Reshaping a minibinder against LolA

The target is LolA, the outer membrane lipoprotein carrier protein, from Parvibaculum. The site is a largely hydrophobic surface of strands, helices and loops, with charged residues among them.

Target sequence: MRRALLVGLTVVPLALPAQAATCPMPDEIREEAVTRSFTQERHIEGMSRPLKSEGVLRAEDGRIAWHMLKPFDVETVITAEGITEAVDGGAPQPVSAGPANMGAGIARAAAALMRGQWTELETIFDVSPPVILESGEWKIMLTPVQERMKSVLGTIMVRGCEDVTHVEIGGESGDRQVIEFAPADVAP

Starting binder, 66 residues in three helices: MYLIFFFLFPELQHLLAALRANKNDPEIREYIESRFKEIKEFLKENGKDFLEYFEESEKKWKERMK

In silico complex, binder last:
């Protein structure tokens, strides 16, 4: 009598854990309009507490509104037509009679970054390839190519995920600026 | 060269507000004024248009401190 040996192999499917969503790369950012709360700190060598401000950034194509709420209510609006200030909720007033192309240039830089176009900064910075941090965030370093600009501005570090969350300026000289962005907690 | 202004503008506004908020603190005032001098010297060589804006903005902010 012939023996038939059937070895049934039951394959237990291994359920792989779902991977957390990764941050998009910084050149994949696409924003038509941005509203973010900000905090800004300047850490000064030899002083025990930083200088602080906070407010809301609103940016869209051709317009930047930097609205400080603390320590004072001041909204600065930058467009191709120039720069205005509105103090304590007052009417916007022109700040400077400088050339109209100054405002246009600033607004153009913002629009390029909102479209993930970090290479637009290569005219004045060495723009690093993105590095992925342990948190999953990307990081870019901006190093001014001119020594005079580097001595005044320092090196800039930018972090983000779906958008920019952190900007640090300086850092090696003892004085350091830190700007943090968060989703705006805007009440209608 | 207007890209430099994009990065200097947040510092300028921050320090002008800090000067007003800390007007009675001579150590903070001296630091801010020294930093303003450094920035202005750079702008004389590299950004006269932004220097005009900075000086006008500084003047208006200092008037508000009174």
């Amino acid at each position: 009598m012939r023996r038939a040996l059937l070895v049934g192999l039951t394959v237990v499917p291994l359920a792989l854990p779902a991977q957390a969503a990764t941050c998009p790369m910084p050149d994949e950012i696409r924003e038509e309009a941005v509203t973010r709360s900000f905090t800004q700190e300047r850490h000064i060598e030899g002083m025990s507490r930083p200088l602080k401000s906070e407010g809301v950034l609103r940016a869209e194509d051709g317009r930047i509104a930097w609205h400080m709420l603390k320590p004072f209510d001041v909204e600065t609006v930058i467009t191709a037509e120039g720069i205005t200030e509105a103090v304590d909720g007052g009417a916007p007033q022109p700040v400077s009679a400088g050339p109209a192309n100054m405002g246009a240039g600033i607004a153009r830089a913002a629009a390029a970054l909102m479209r993930g176009q970090w290479t637009e900064l290569e005219t004045i910075f060495d723009v690093s390839p993105p590095v992925i941090l342990e948190s999953g965030e990307w990081k870019i370093m901006l190093t001014p190519v001119q020594e005079r600009m580097k001595s005044v501005l320092g090196t800039i570090m930018v972090r983000g995920c779906e958008d920019v969350t952190h900007v640090e300026i300086g850092g090696e000289s003892g004085d350091r600026q830190v700007i943090e962005f968060a989703p705006a907690d805007v009440a209608p | 060269m207007y890209l430099i202004f994009f990065f200097l503008f947040p510092e300028l506004q921050h320090l002008l507000a800090a000067l007003r908020a800390n007007k009675n603190d001579p150590e903070i005032r001296e630091y801010i004024e020294s930093r303003f001098k450094e920035i202005k010297e750079f702008l004389k060589e590299n950004g006269k248009d932004f220097l005009e804006y900075f000086e006008e903005s500084e003047k208006k902010w200092k008037e508000r401190m009174k």

All structures and binding effects here come from computation, and none from measurement. Swaps are always in the binder, and each mutant is built from and compared with the running best, initially the starting design.

Q: What happens with leucine 8 to methionine, isoleucine 28 to glutamine and phenylalanine 50 to arginine?

A: Predicted binding is far weaker, and the mutant cannot be placed reliably. Leu8 had rested against LolA's Leu153, Ile28 against its Met47 and Leu51, and Phe50 against its Met102. Polar groups may suit these greasy patches poorly, but no single swap can be blamed.

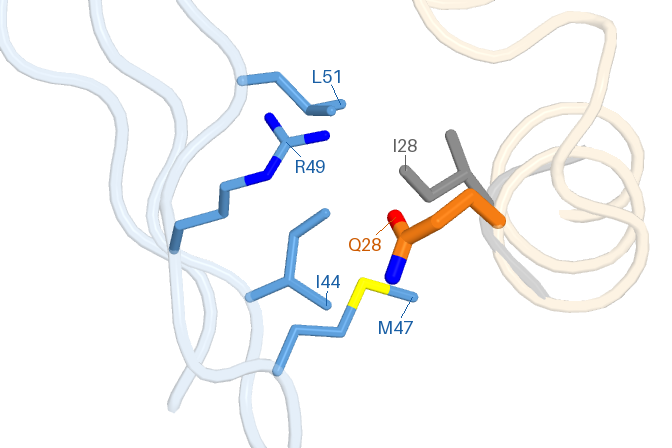
Isoleucine 28 to glutamine, overlaid on the earlier pose near LolA's Met47 and Leu51, with the old side chain gray, the new one orange and target residues blue. These views use one predicted model apiece and draw its polar contacts as dashes; the discussion ignores those that don't recur across predictions.

Q: How does leucine 15 to isoleucine fare?

A: It underperforms in silico by a wide margin. Leu15, in helix 1, lies against LolA's Arg42, which isoleucine only grazes. The binder's Phe9 also loses target Trp66, though its Phe7 gains Leu113. Branching closer to the backbone may disturb how the helix sits.

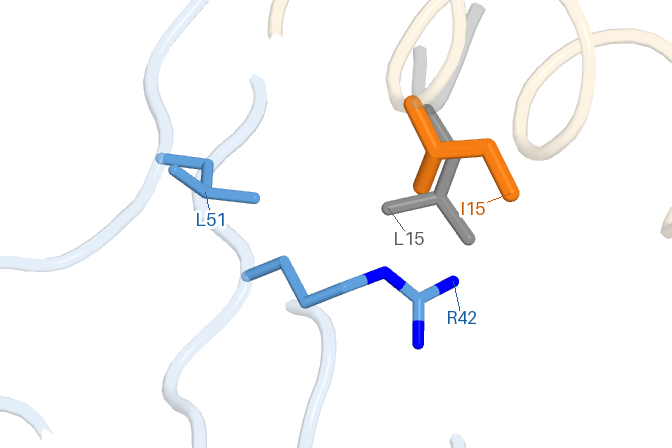
Leucine 15 to isoleucine, with LolA's Arg42 and Leu51.

Q: What about isoleucine 39 to asparagine?

A: Predicted binding is much weaker, with no dependable placement. Ile39, in helix 2, only brushes LolA's Val152, so target contacts explain little. Asparagine is polar and a poor helix former, and may unsettle the binder's own fold.

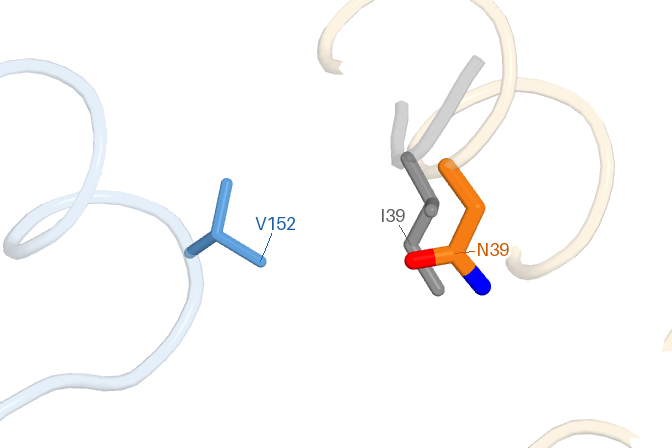
Isoleucine 39 to asparagine, beside LolA's Val152.

Q: What follows from tyrosine 2 to arginine, arginine 35 to lysine and glutamate 52 to leucine?

A: The mutant underperforms in silico. Tyr2 hydrogen-bonds to LolA's Asn101 and covers Met102 and Gly105, whereas arginine finds no lasting partner. Lys35 trades a hydrogen bond to the target's Val152 backbone for a salt bridge with Asp175. Leu52 gives up a faint contact with target Ser96. These effects cannot be separated.

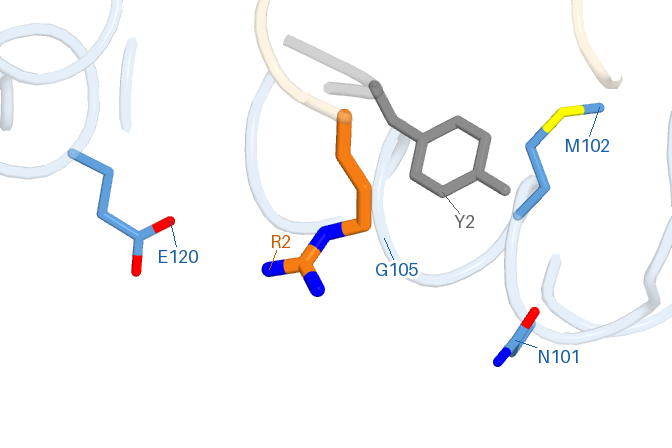
Tyrosine 2 to arginine, with LolA's Asn101, Met102 and Gly105.

Q: And glutamine 13 to glycine?

A: Predicted binding is weaker. Gln13 lightly touches LolA's Met68 and Thr76, and glycine keeps only the former. The binder's Leu15 loses target Arg42, while its Asn22 gains a hydrogen bond to Arg49. Glycine's flexibility may loosen helix 1.

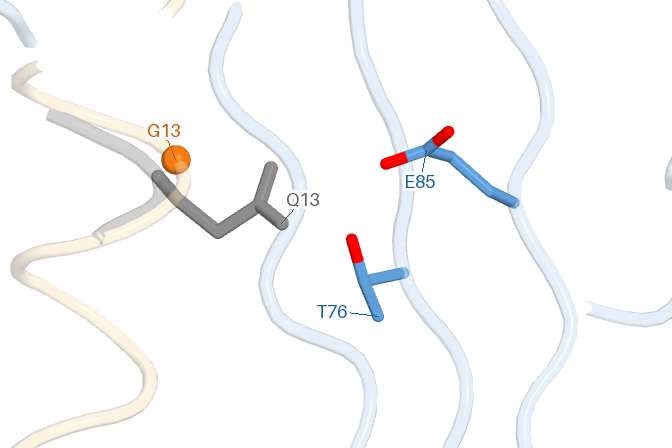
Glutamine 13 to glycine, with LolA's Thr76 and Glu85.

Q: What comes of arginine 20 to phenylalanine, tyrosine 31 to arginine and glutamate 52 to aspartate?

A: This mutant badly underperforms in silico, and its position is uncertain. Arg20 had lain against LolA's Phe72, and Glu52 near its Ser96. Tyr31 had hydrogen-bonded to target Arg42 and Asp175 while nestling against Ile44 and Met47. Losing that ring and adding positive charge beside Arg42 is a plausible, unisolated cause.

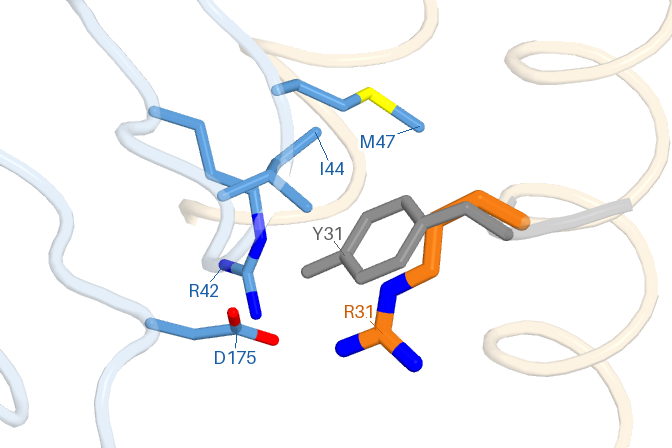
Tyrosine 31 to arginine, overlaid on the earlier pose among LolA's Arg42, Ile44, Met47 and Asp175.

Q: What does arginine 35 to tyrosine do?

A: It makes predicted binding far weaker. Arg35, in helix 2, sits near the like-charged Arg42 of LolA but hydrogen-bonds to the backbone of Val152. Tyrosine leans on Arg42 and forfeits that bond, which seems to be worth more than relief from the repulsion.

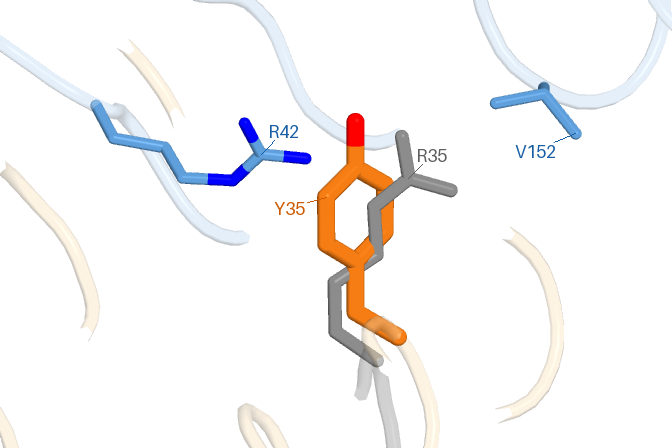
Arginine 35 to tyrosine, with LolA's Arg42 and Val152.

Q: How do glutamate 27 to alanine, arginine 35 to leucine and glutamate 38 to alanine perform?

A: Together they underperform severely in silico, leaving no trustworthy pose. Glu27 had met LolA's Met47, and Glu38 had skimmed its Ser151. Leucine cannot supply Arg35's hydrogen bond, which may contribute, though all three swaps also strip charge from helix 2.

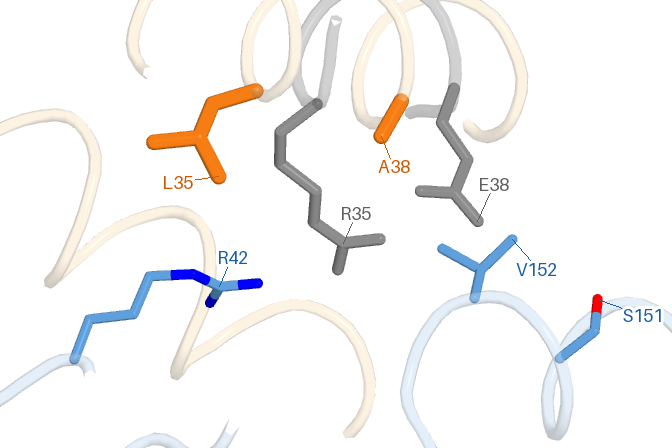
Arginine 35 to leucine and glutamate 38 to alanine, overlaid on the earlier pose near LolA's Arg42, Ser151 and Val152.

Q: What about leucine 8 to asparagine, glutamate 27 to glutamine and tyrosine 31 to phenylalanine?

A: Predicted binding is much weaker, and the binding mode is unresolved. Asn8 puts a polar group where leucine met LolA's Leu153, Gln27 removes a charge beside its Met47, and Phe31 lacks the hydroxyl that bonded to its Arg42 and Asp175. Any of these could contribute.

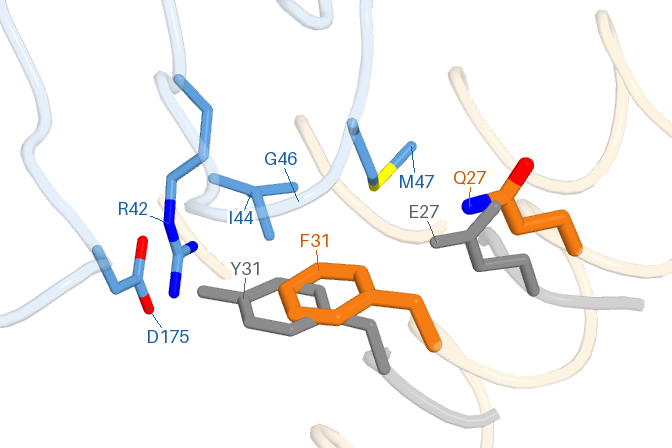
Tyrosine 31 to phenylalanine and glutamate 27 to glutamine, with LolA's Arg42, Met47 and Asp175.

Q: How does arginine 64 to glycine compare?

A: Predicted binding is essentially unchanged. At the end of helix 3, a salt bridge to LolA's Glu85 and a contact with its Val87 disappear, as does the hydrogen bond from binder Trp61 to Glu85. These peripheral links appear dispensable, and the running best stands.

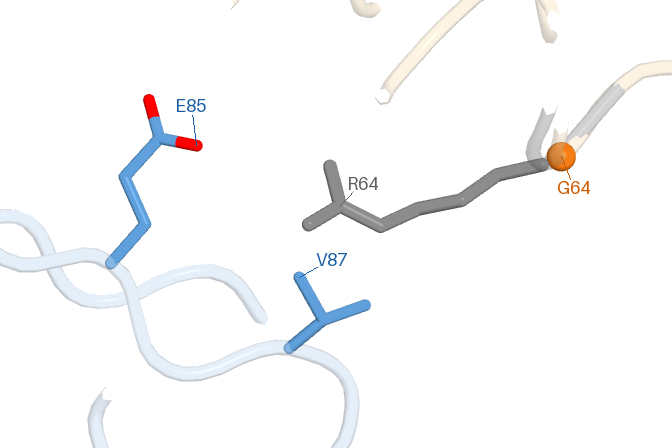
Arginine 64 to glycine, with LolA's Glu85 and Val87.

Q: What happens with isoleucine 39 to methionine, glutamate 56 to alanine and serine 57 to threonine?

A: The mutant outperforms in silico and becomes the running best. Met39 has no steady target partner, Ala56 touches LolA's Val95 less than glutamate did, and Thr57 brushes its Glu85 and Val95 as serine did. The contacts do not explain the gain. Methionine and alanine favor helices, so a steadier binder is one possibility.

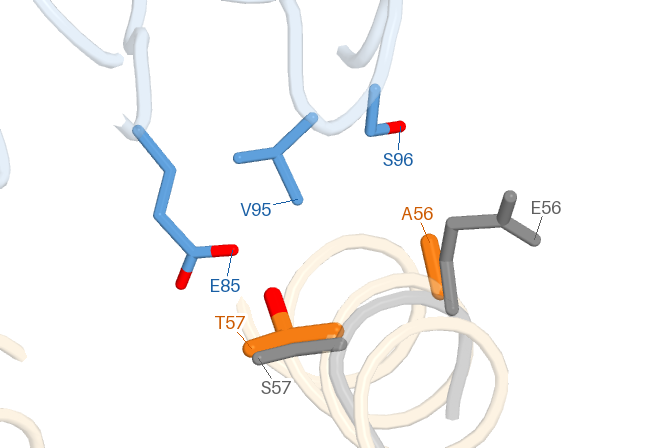
Glutamate 56 to alanine and serine 57 to threonine, with LolA's Glu85, Val95 and Ser96.

Q: And proline 10 to lysine, phenylalanine 42 to glutamine and arginine 64 to asparagine?

A: Predicted binding is far weaker. Lys10 still meets LolA's Trp66 and Ile179 and hydrogen-bonds to Gln177, but loses proline's backbone bond to Gln40. Gln42 keeps target Val152 while abandoning Arg148 and Met149. Asn64 loses the salt bridge, as glycine did harmlessly. Suspicion therefore falls on a charge in hydrophobic surroundings at 10, or the missing ring at 42.

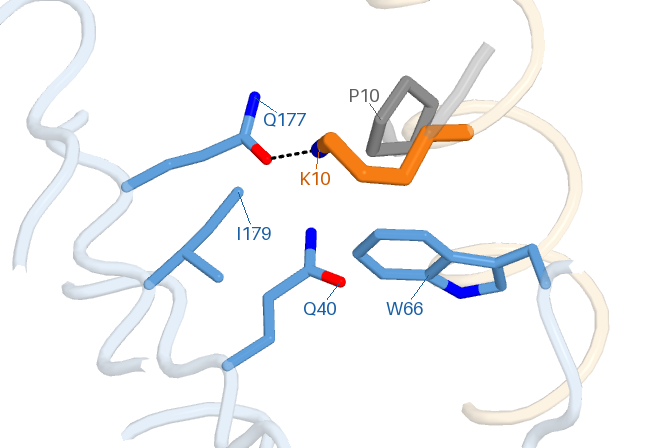
Proline 10 to lysine, with LolA's Gln40, Trp66, Gln177 and Ile179.

Q: What results from alanine 21 to threonine, arginine 35 to glutamate and aspartate 49 to glycine?

A: In silico, the mutant underperforms heavily. Thr21 loosens contact with LolA's Pro71 and Phe72, and Gly49 leaves its Pro99. Glu35 forms a salt bridge with target Arg42, but sits near the like-charged Asp175 and lacks the bond to Val152. That missing bond is again a suspect, though not the only one.

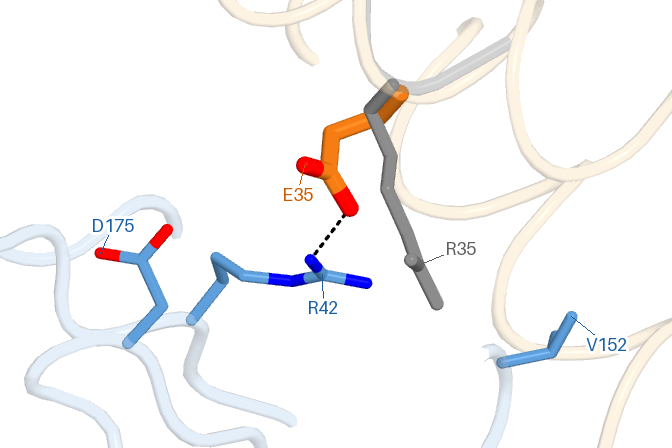
Arginine 35 to glutamate, with LolA's Arg42, Val152 and Asp175.

Q: What is the effect of lysine 60 to aspartate?

A: Predicted binding holds about level, and the swap is not kept. Lys60 hydrogen-bonds to the backbone of LolA's Pro94, while aspartate makes no persistent contact. The binder's Phe7 gains target Leu121. This end of helix 3 again seems tolerant.

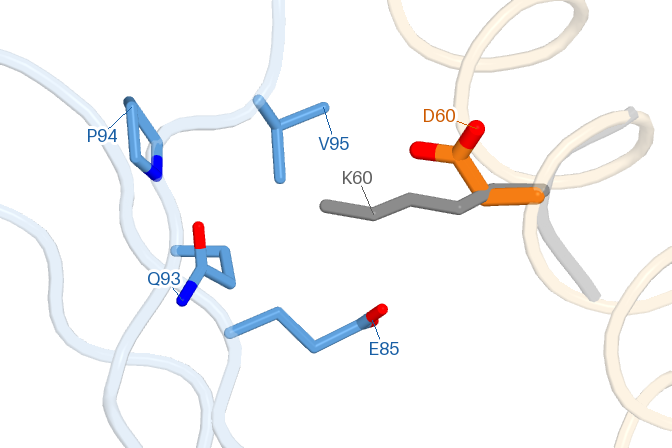
Lysine 60 to aspartate, with LolA's Glu85, Pro94 and Val95.

Q: How does tyrosine 2 to aspartate fare?

A: Predicted binding is stronger, making this the running best. Of tyrosine's partners on LolA, Asn101, Met102, Gly105 and Ile106, aspartate keeps only Gly105. Elsewhere, binder Leu3 gains target Ala109, Gln13 meets Trp66, and Thr57 hydrogen-bonds to Glu85. The benefit may come from this resettling, or from a negative charge stabilizing the start of helix 1.

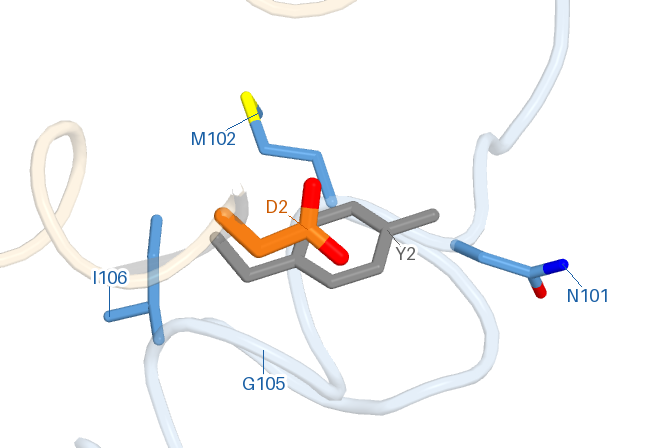
Tyrosine 2 to aspartate, with LolA's Asn101, Met102, Gly105 and Ile106.

Q: What about leucine 3 to methionine, arginine 35 to lysine and glutamate 45 to aspartate?

A: The mutant underperforms in silico. Met3 keeps LolA's Ala109 and Leu121 but loses Ile124. Lys35 again exchanges the target's Val152 backbone for Asp175. Asp45, shorter than glutamate, drops the salt bridge to target Arg148. Each loss could play a part.

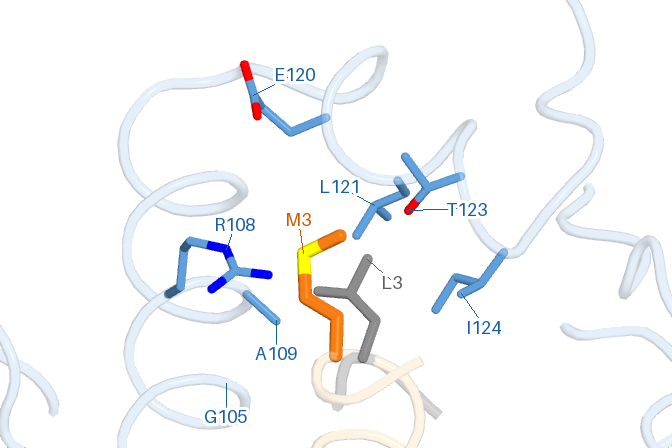
Leucine 3 to methionine, with LolA's Ala109, Leu121 and Ile124.

Q: What follows from aspartate 2 to tyrosine, leucine 3 to alanine and proline 10 to isoleucine?

A: This mutant outperforms in silico and takes over as the running best. Tyr2 recovers its contacts along LolA's helix and the hydrogen bond to Asn101. Ala3 only grazes target Ala109, Leu121 and Phe125. Ile10 retains target Trp66 and Ile179 without the backbone bond to Gln40. Binder Phe7 gains Leu113 and Phe50 gains Ile106. Replacing a mid-helix proline with an uncharged, hydrophobic residue may help, but the credit belongs to the set.

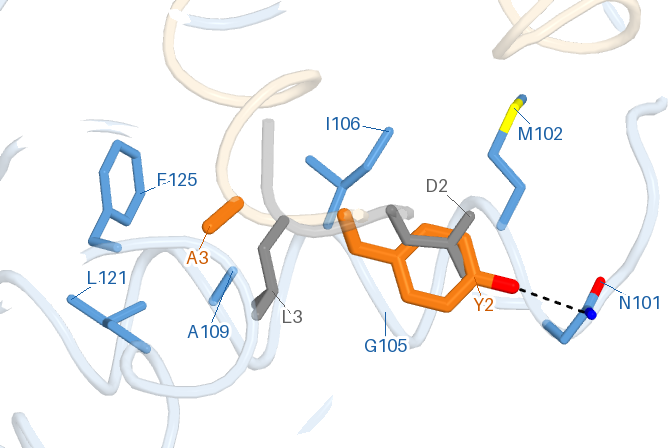
Aspartate 2 to tyrosine and leucine 3 to alanine, with LolA's Asn101, Met102, Ala109 and Leu121.

Q: And alanine 3 to serine, glutamate 41 to methionine and alanine 56 to methionine?

A: The mutant performs comparably in silico and is not carried forward. Ser3 settles against LolA's Phe125, Met41 loses a faint contact with its Arg148, and Met56 brushes its Val95 as alanine did. None of these positions appears to bear much load here.

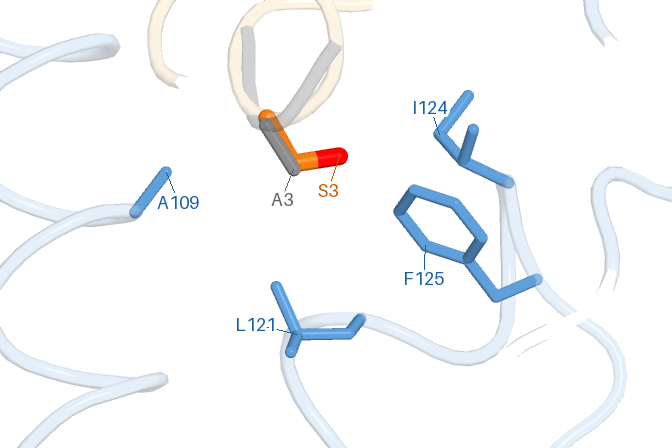
Alanine 3 to serine, with LolA's Ala109, Leu121, Ile124 and Phe125.

The best design overall carries leucine 3 to alanine, proline 10 to isoleucine, isoleucine 39 to methionine, glutamate 56 to alanine and serine 57 to threonine. Its predicted binding is far stronger than the starting design's, and its interface is modelled with confidence.

Final sequence: MYAIFFFLFIELQHLLAALRANKNDPEIREYIESRFKEMKEFLKENGKDFLEYFEATEKKWKERMK

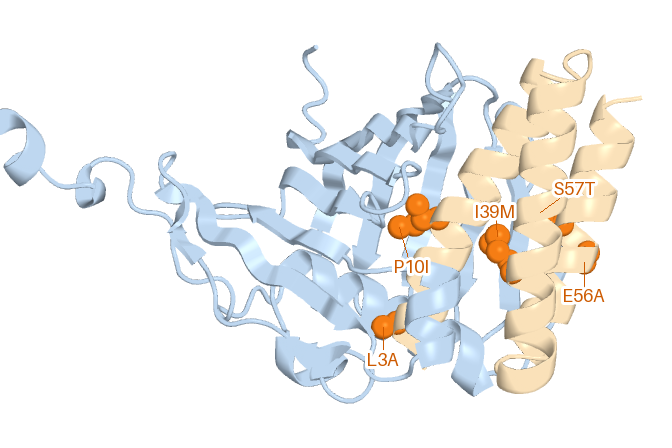
The final complex, with LolA pale blue, the binder pale orange and side chains that differ from the start as orange spheres.

Q: What does LolA want from a binder?

A: The predictions favor a hydrophobic helix 1. Binder Phe5, Phe6, Phe7, Phe9 and Ile10 cover target residues including Ile106, Leu113, Phe125 and Trp66, while His14 hydrogen-bonds to Ser53 and the Leu51 backbone. The phenylalanines and histidine are never swapped, so their importance is inferred from contacts. Position 15 prefers leucine to isoleucine, and position 3 can be small. Position 2 accepts aspartate or tyrosine, depending on context.

In helix 2, the predictions favor Arg35 reaching the target's Val152 backbone, since every mutant replacing it does worse, even with a new salt bridge. Position 39 suits isoleucine or methionine. Grouped swaps give less certain support to Tyr31 bridging target Arg42 and Asp175, Glu45 pairing with target Arg148, and hydrophobic residues at binder positions 8, 28, 42 and 50.

Helix 3 tolerates losing its polar contacts at 60 or 64. The changes to avoid, on these predictions, are glycine at 13, asparagine at 39, any of the tested replacements for Arg35 and, more tentatively, polar or charged groups where the binder meets LolA's hydrophobic surface.